Engineer: What is the target, and where does the binder sit?

Analyst: It is a polymer-forming protein from Actinomycetes, possibly just one domain of it. The site spans several strands and their neighboring loops.

Engineer: Here is the target sequence: MDHEHALDIHILADGSEERRQPWVITDGHERLTGAHSGGVCVHAEASFEVARRGRLSGSLSLQPGSSARIAGQHAGSLHVGAGAVAEVVGDQSGSVHVEDGGLVKVHPGGKLAGSLHVAGLVENRGIRGGPVQVSGGVVEDLDGGSVKQPTKGPRGENVYRW

And the starting design, a helical minibinder of 90 residues: SKLLKVFEKVLKFVKNKDSKYAAVDFLENNFGDLKEYIEDFAEEIKSSSSDPDDQEKIDELKEVFDQLRANVDDIENVIKSLEIMIDLLK

Co-folded model of the target and the binder:
Amino acid sequence: MDHEHALDIHILADGSEERRQPWVITDGHERLTGAHSGGVCVHAEASFEVARRGRLSGSLSLQPGSSARIAGQHAGSLHVGAGAVAEVVGDQSGSVHVEDGGLVKVHPGGKLAGSLHVAGLVENRGIRGGPVQVSGGVVEDLDGGSVKQPTKGPRGENVYRW
Amino acid sequence: SKLLKVFEKVLKFVKNKDSKYAAVDFLENNFGDLKEYIEDFAEEIKSSSSDPDDQEKIDELKEVFDQLRANVDDIENVIKSLEIMIDLLK
């Protein structure tokens, strides 16, 4: 089965749930300037932007050969497929999953505040501060890129505060 | 509280997913909204309570949630963290 989530379950503030279709972008360029709480799937040769005032709280999935730019805020997961490119100028606070052949570029001022799972390449010229799992890929801190160190919680666990 | 109902529902859905991947996907599709609900709840308590124990509970709730998000692939730990959050909200 094609696994776009026709059955995406979103939990509402009152504890009820809602079934949502993801926003599928098959061509061209789409730009989010307000709030969106559903998932977004970007197909090959299409592109997507979370504008400076945009706020995406659902997942962002980049199919092979697609691209995205996060200038605003993204609090959901970011999945970057082979040959896909994500550019982070704003705040990525959900997890990041970079497939072999995928690329994430964090620009000056950009933030990666979630967990990072890298089979492809991450070029950090901003700030990253979350757990990192590398499975054949590379994370490079370049040109003043920095790593925010965690603090220790009560049980010795790493705590990433932003 | 409504936030208690939210996290009880989250725990229910996480436990009922067919696979680890499905549970992680569900969580990550909801993390942004859940964080906003926690922040809204925290603001309500800040404006309506002078009890330092309430603020300490809120700080712990936020901490456990941030840890949960940071380690979402560890589903057993996620379930434990959700149970802690639920206990804090009772």

Analyst: Every structure and outcome here is computed, so each verdict reflects a predicted interface and not a measurement. Each candidate is compared with the parent, the best design so far.

Engineer: The first candidate is K9R, in helix 1. The binder's K9 hydrogen-bonds to the backbone of target G15 and forms a salt bridge with E17. What happens?

Analyst: It comes out level in the prediction. Arginine keeps both interactions and adds contact with target I11, so either long, positive side chain seems to serve.

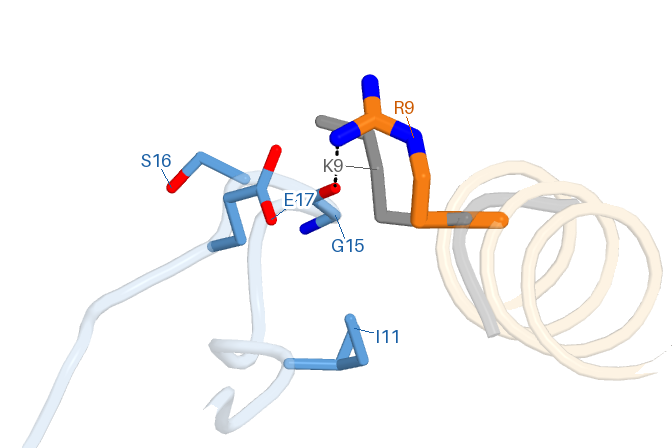
K9R near target I11, G15 and E17, with the old side chain gray, the new one orange and target residues blue. Throughout, dashed lines are the polar contacts of just the one model drawn; only those that persist from model to model count as bonds in the text.

Engineer: What about Y37N/D73E? In helix 2, Y37 lies against target L12 and A13 and hydrogen-bonds to the backbone of I11 and A13. D73, in a loop, bonds to target H117.

Analyst: The prediction shows no real change. N37 retains only contact with target A13, while the longer E73 bonds to both S115 and H117. A loss and a gain may cancel.

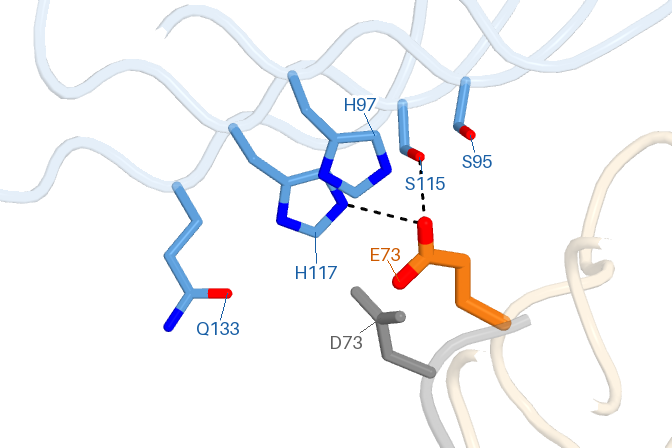
D73E with target S115 and H117.

Engineer: And E28N? In helix 2, E28 hydrogen-bonds to target S77 and S95.

Analyst: Level again. Asparagine holds target S77 and releases S95, while binder N29 gains a bond to target D8. The charge at position 28 appears dispensable in this parent.

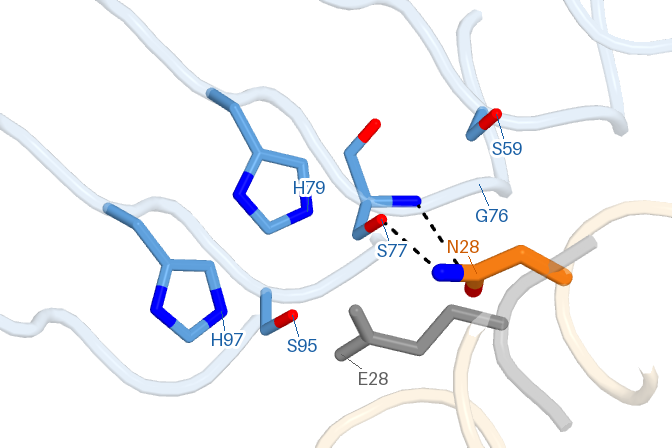
E28N with target S77 and S95.

Engineer: Take E28D/Q67S. Besides E28 at those serines, it changes Q67 in helix 3, which rests against target V159.

Analyst: This candidate comes out ahead in the prediction and becomes the parent. D28 nestles against target G76 and S77, bonding to the side chain and backbone of S77, while S67 has no lasting contact. Binder N29 adds bonds to target D8 and H10, and binder A70 forms a backbone-to-backbone bond with target S115. Shorter side chains may let the helices settle closer, but neither mutation can be credited alone.

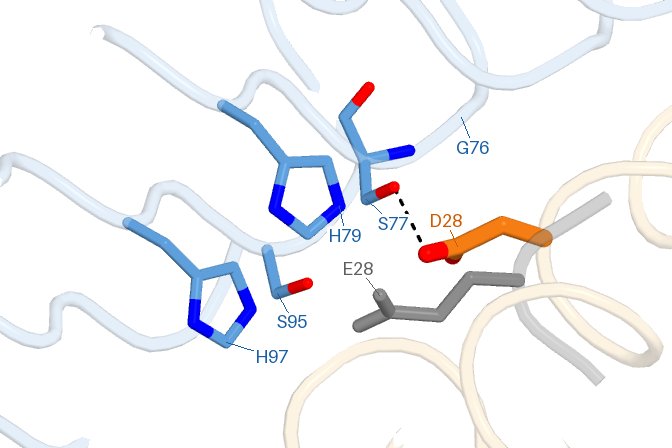
E28D with target G76, S77 and S95.

Engineer: How does N71R fare? In helix 3, N71 touches target P131.

Analyst: It ties with the parent. Arginine finds no stable partner, and binder D28 shifts its bonding from target S77 to S95. The P131 contact probably contributes little.

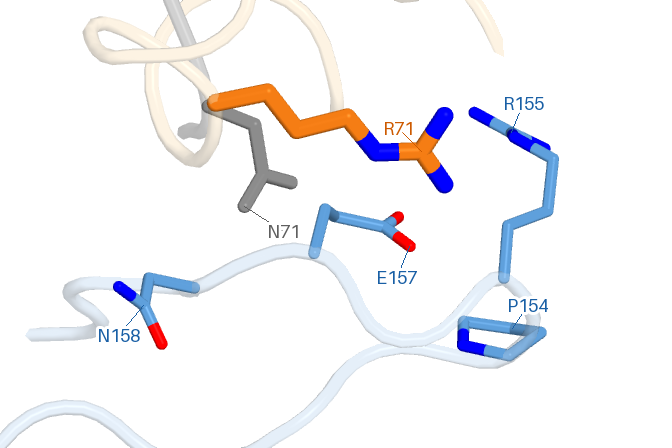
N71R near target R155, E157 and N158, with the old binder laid onto the new pose.

Engineer: Then F13A. In helix 1, F13 sits against target I9, I11 and E17.

Analyst: The prediction hardly moves. Alanine loses those contacts and several hydrogen bonds disappear elsewhere, though binder D25 gains one to target H79. The contacts do not explain why losing the ring is tolerated.

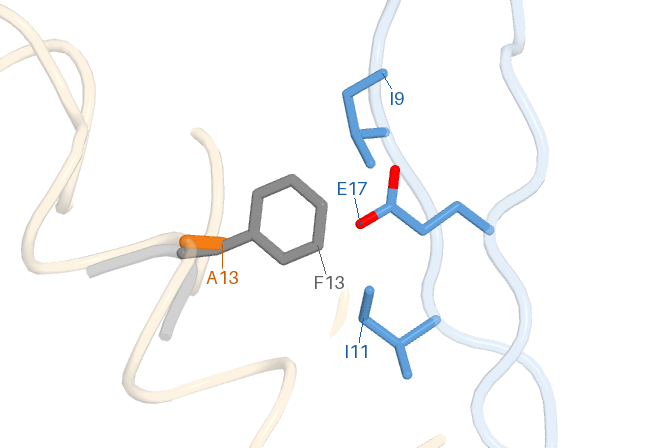
F13A with target I9, I11 and E17.

Engineer: What of D25E/D33N, both in helix 2? D25 only grazes target S77, and D33 brushes target H10, R20 and S37.

Analyst: Neither ahead nor behind. Both replacements stay on the fringe of the interface, which likely explains why these conservative mutations matter little.

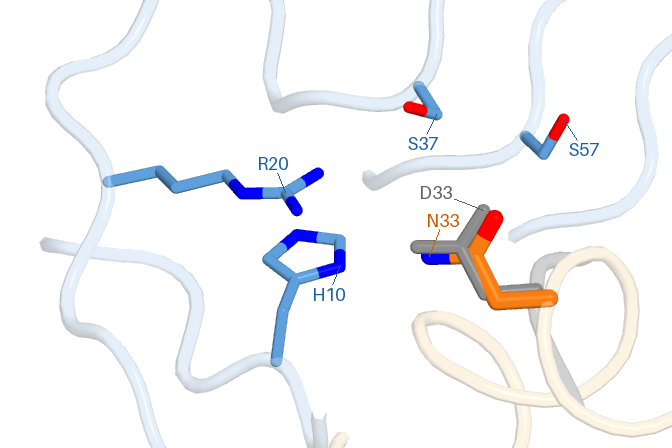
D33N with target H10, R20 and S37.

Engineer: And K5R/R69Y? K5 in helix 1 just reaches target D14, and R69 in helix 3 skims target A75 and S93.

Analyst: This one also comes out even. R5 hydrogen-bonds to the backbone of target D14, and Y69 has no persistent contact. An extra bond at the edge seems to add little.

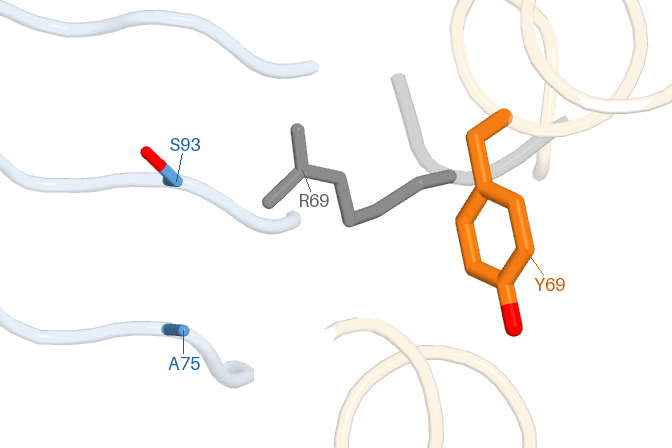
R69Y with target A75 and S93.

Engineer: Consider K9R/N29D. K9 now touches target I11 and bonds to the G15 backbone. In helix 2, N29 hydrogen-bonds to target D8 and S59, and through its backbone to H10.

Analyst: It comes out behind in the prediction. R9 trades the G15 bond for a salt bridge with target E17. D29 keeps a bond to the target S59 backbone but puts a negative charge beside target D8. Since K9R alone is neutral in the starting design, that repulsion is the likelier cause.

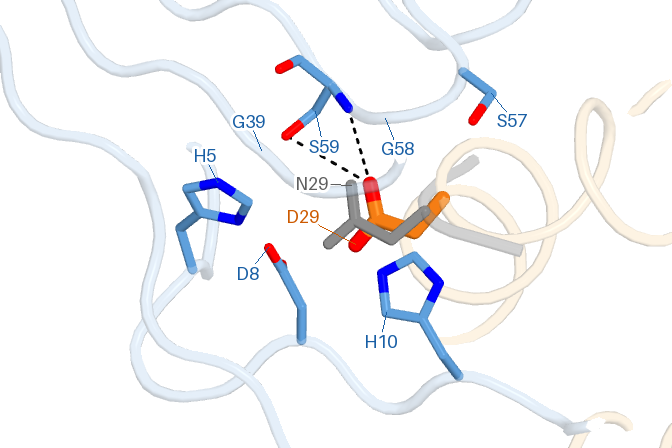
N29D with target D8, H10 and S59.

Engineer: What does A70S do? In helix 3, A70 has that backbone bond with target S115.

Analyst: It comes out far ahead in the prediction and is the new parent. Serine lies against target V159 and hydrogen-bonds to the Y160 backbone. Elsewhere, binder Y21 meets target H97 and binder D25 bonds to target H79, although the bonds from D28 to target S77 and from N29 to target D8 go. A small hydroxyl probably fits this tight spot and anchors helix 3.

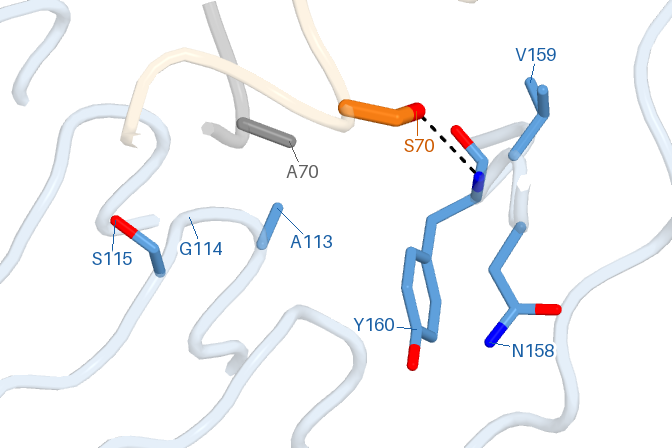
A70S with target S115, V159 and Y160.

Engineer: Now N71D. In this parent, N71 hydrogen-bonds to the backbone of target N158.

Analyst: The prediction puts it far behind. Aspartate only touches target P131, and the salt bridge from binder D66 to target R161 is lost, along with the Y21 and D25 contacts just gained. Aspartate cannot donate a side-chain hydrogen bond as asparagine can, and target E157 may repel it. N71R is tolerated in an earlier parent, where the N158 bond is absent.

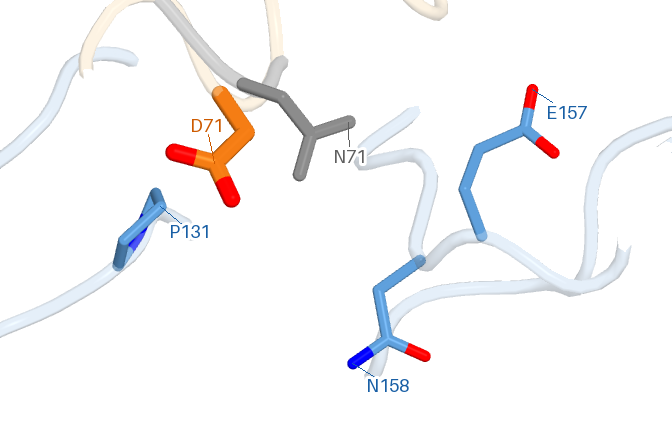
N71D with target P131, E157 and N158.

Engineer: How about F26L/D28E, in helix 2? F26 covers target I9 and I11. D28 fits against target G76, S77, G94 and S95, bonding to S95.

Analyst: That falls well behind in the prediction. L26 still reaches both isoleucines, but E28 keeps only target S95, and binder F13 loses target I11. Glutamate may be too long for this glycine-lined surface, or leucine may fill the hydrophobic patch less well. The pair cannot separate these explanations.

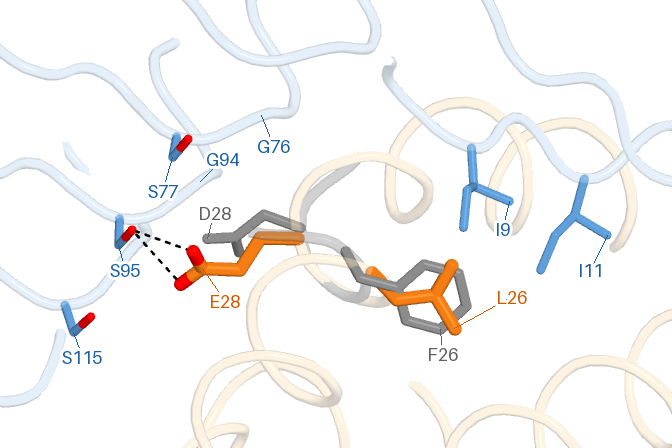
F26L/D28E with target I9, I11, G76, S77, G94 and S95.

Engineer: And S70M/D73Q? S70 contacts target V159 and the Y160 backbone, while D73 now bonds to target S115 and H117.

Analyst: It trails the parent by a wide margin in the prediction. M70 touches target G114, G130, P131 and Y160 without the hydrogen bond, and Q73 merely leans on H117. Binder D66, S67 and N71 also lose contacts. Methionine's bulk may displace helix 3, though the lost bonds at position 73 could matter too.

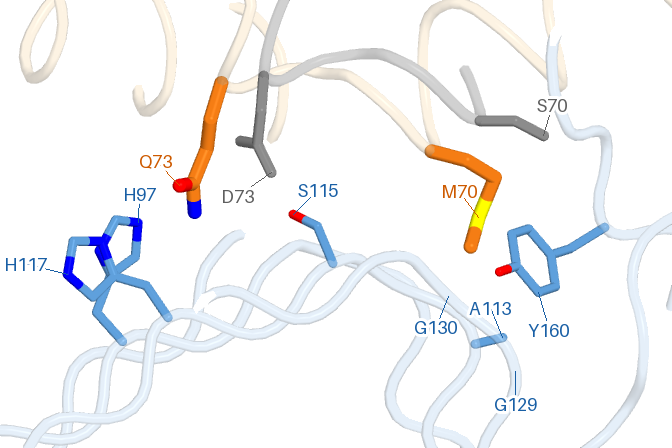
S70M/D73Q with target S115, H117, G130 and Y160.

Engineer: What about F13L, with F13 still against target I9, I11 and E17?

Analyst: It comes out far behind in the prediction. Leucine only grazes target I11 and E17, and binder K9, Y21 and D25 lose interactions. Lost bulk cannot be the whole explanation, because the smaller alanine is tolerated in the previous parent. The pose with S70 may depend more on the ring.

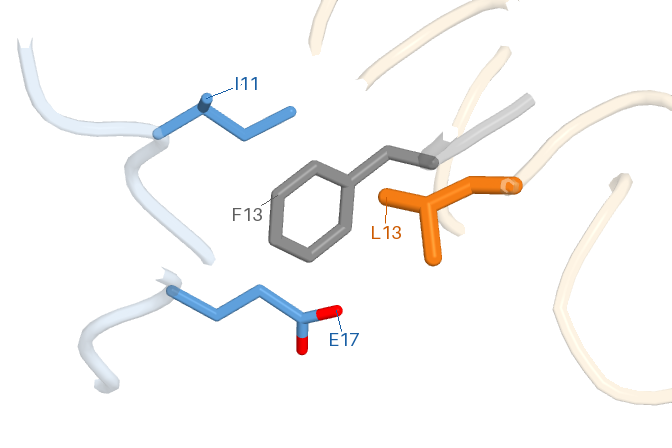
F13L with target I11 and E17, with the old binder laid onto the new pose.

Engineer: And N77F? In helix 4, the binder's N77 makes only glancing contact with target R155.

Analyst: The candidate is level with the parent. The ring settles against target R155 and E157, but covering these charged residues apparently offers little.

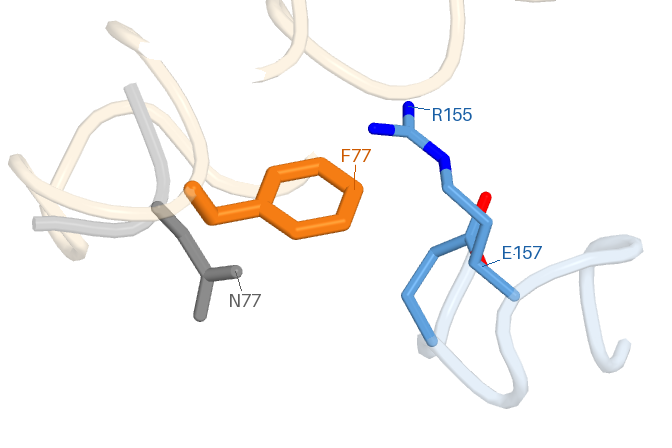
N77F with target R155 and E157.

Engineer: Which design is best overall?

Analyst: The one carrying E28D/Q67S/A70S. It comes out far ahead of the start, with a confidently predicted interface. Its sequence is: SKLLKVFEKVLKFVKNKDSKYAAVDFLDNNFGDLKEYIEDFAEEIKSSSSDPDDQEKIDELKEVFDSLRSNVDDIENVIKSLEIMIDLLK

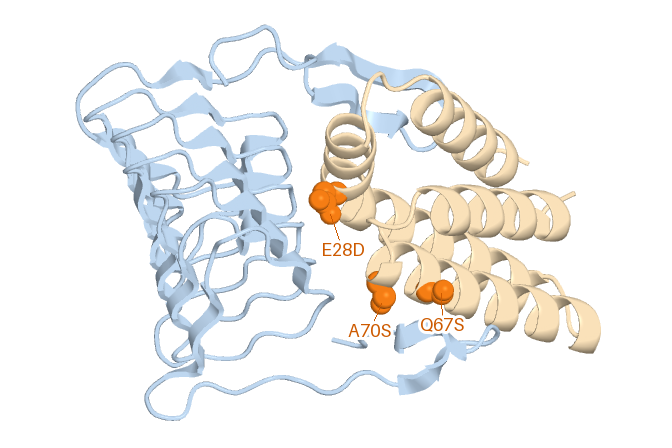
The whole final complex, with the target pale blue, the binder pale orange and side chains that differ from the start as orange spheres.

Engineer: So what does this target want from a binder?

Analyst: The predictions favor hydrophobic cover for target I9 and I11, supplied by binder F13 and F26, with a positive residue at 9 facing target E17. Binder N30 and Y37 bond to the backbone of that same stretch, though Y37 may be replaceable. Along helix 2, the favored design sets a short aspartate at 28 against the target's glycines and serines, and a neutral amide at 29.

In helix 3, the clearest preferences are serine at 70 for the target Y160 backbone and asparagine at 71 for the N158 backbone. Around them, binder S67 bonds to target E157, binder E63 and D66 pair with target R161, and binder D73 bonds to target S115 and H117.

The predictions argue against leucine at 13 and aspartate at 71, and probably against a negative charge at 29. With less certainty, since the mutations come in pairs, they also disfavor longer side chains at 28 and 70.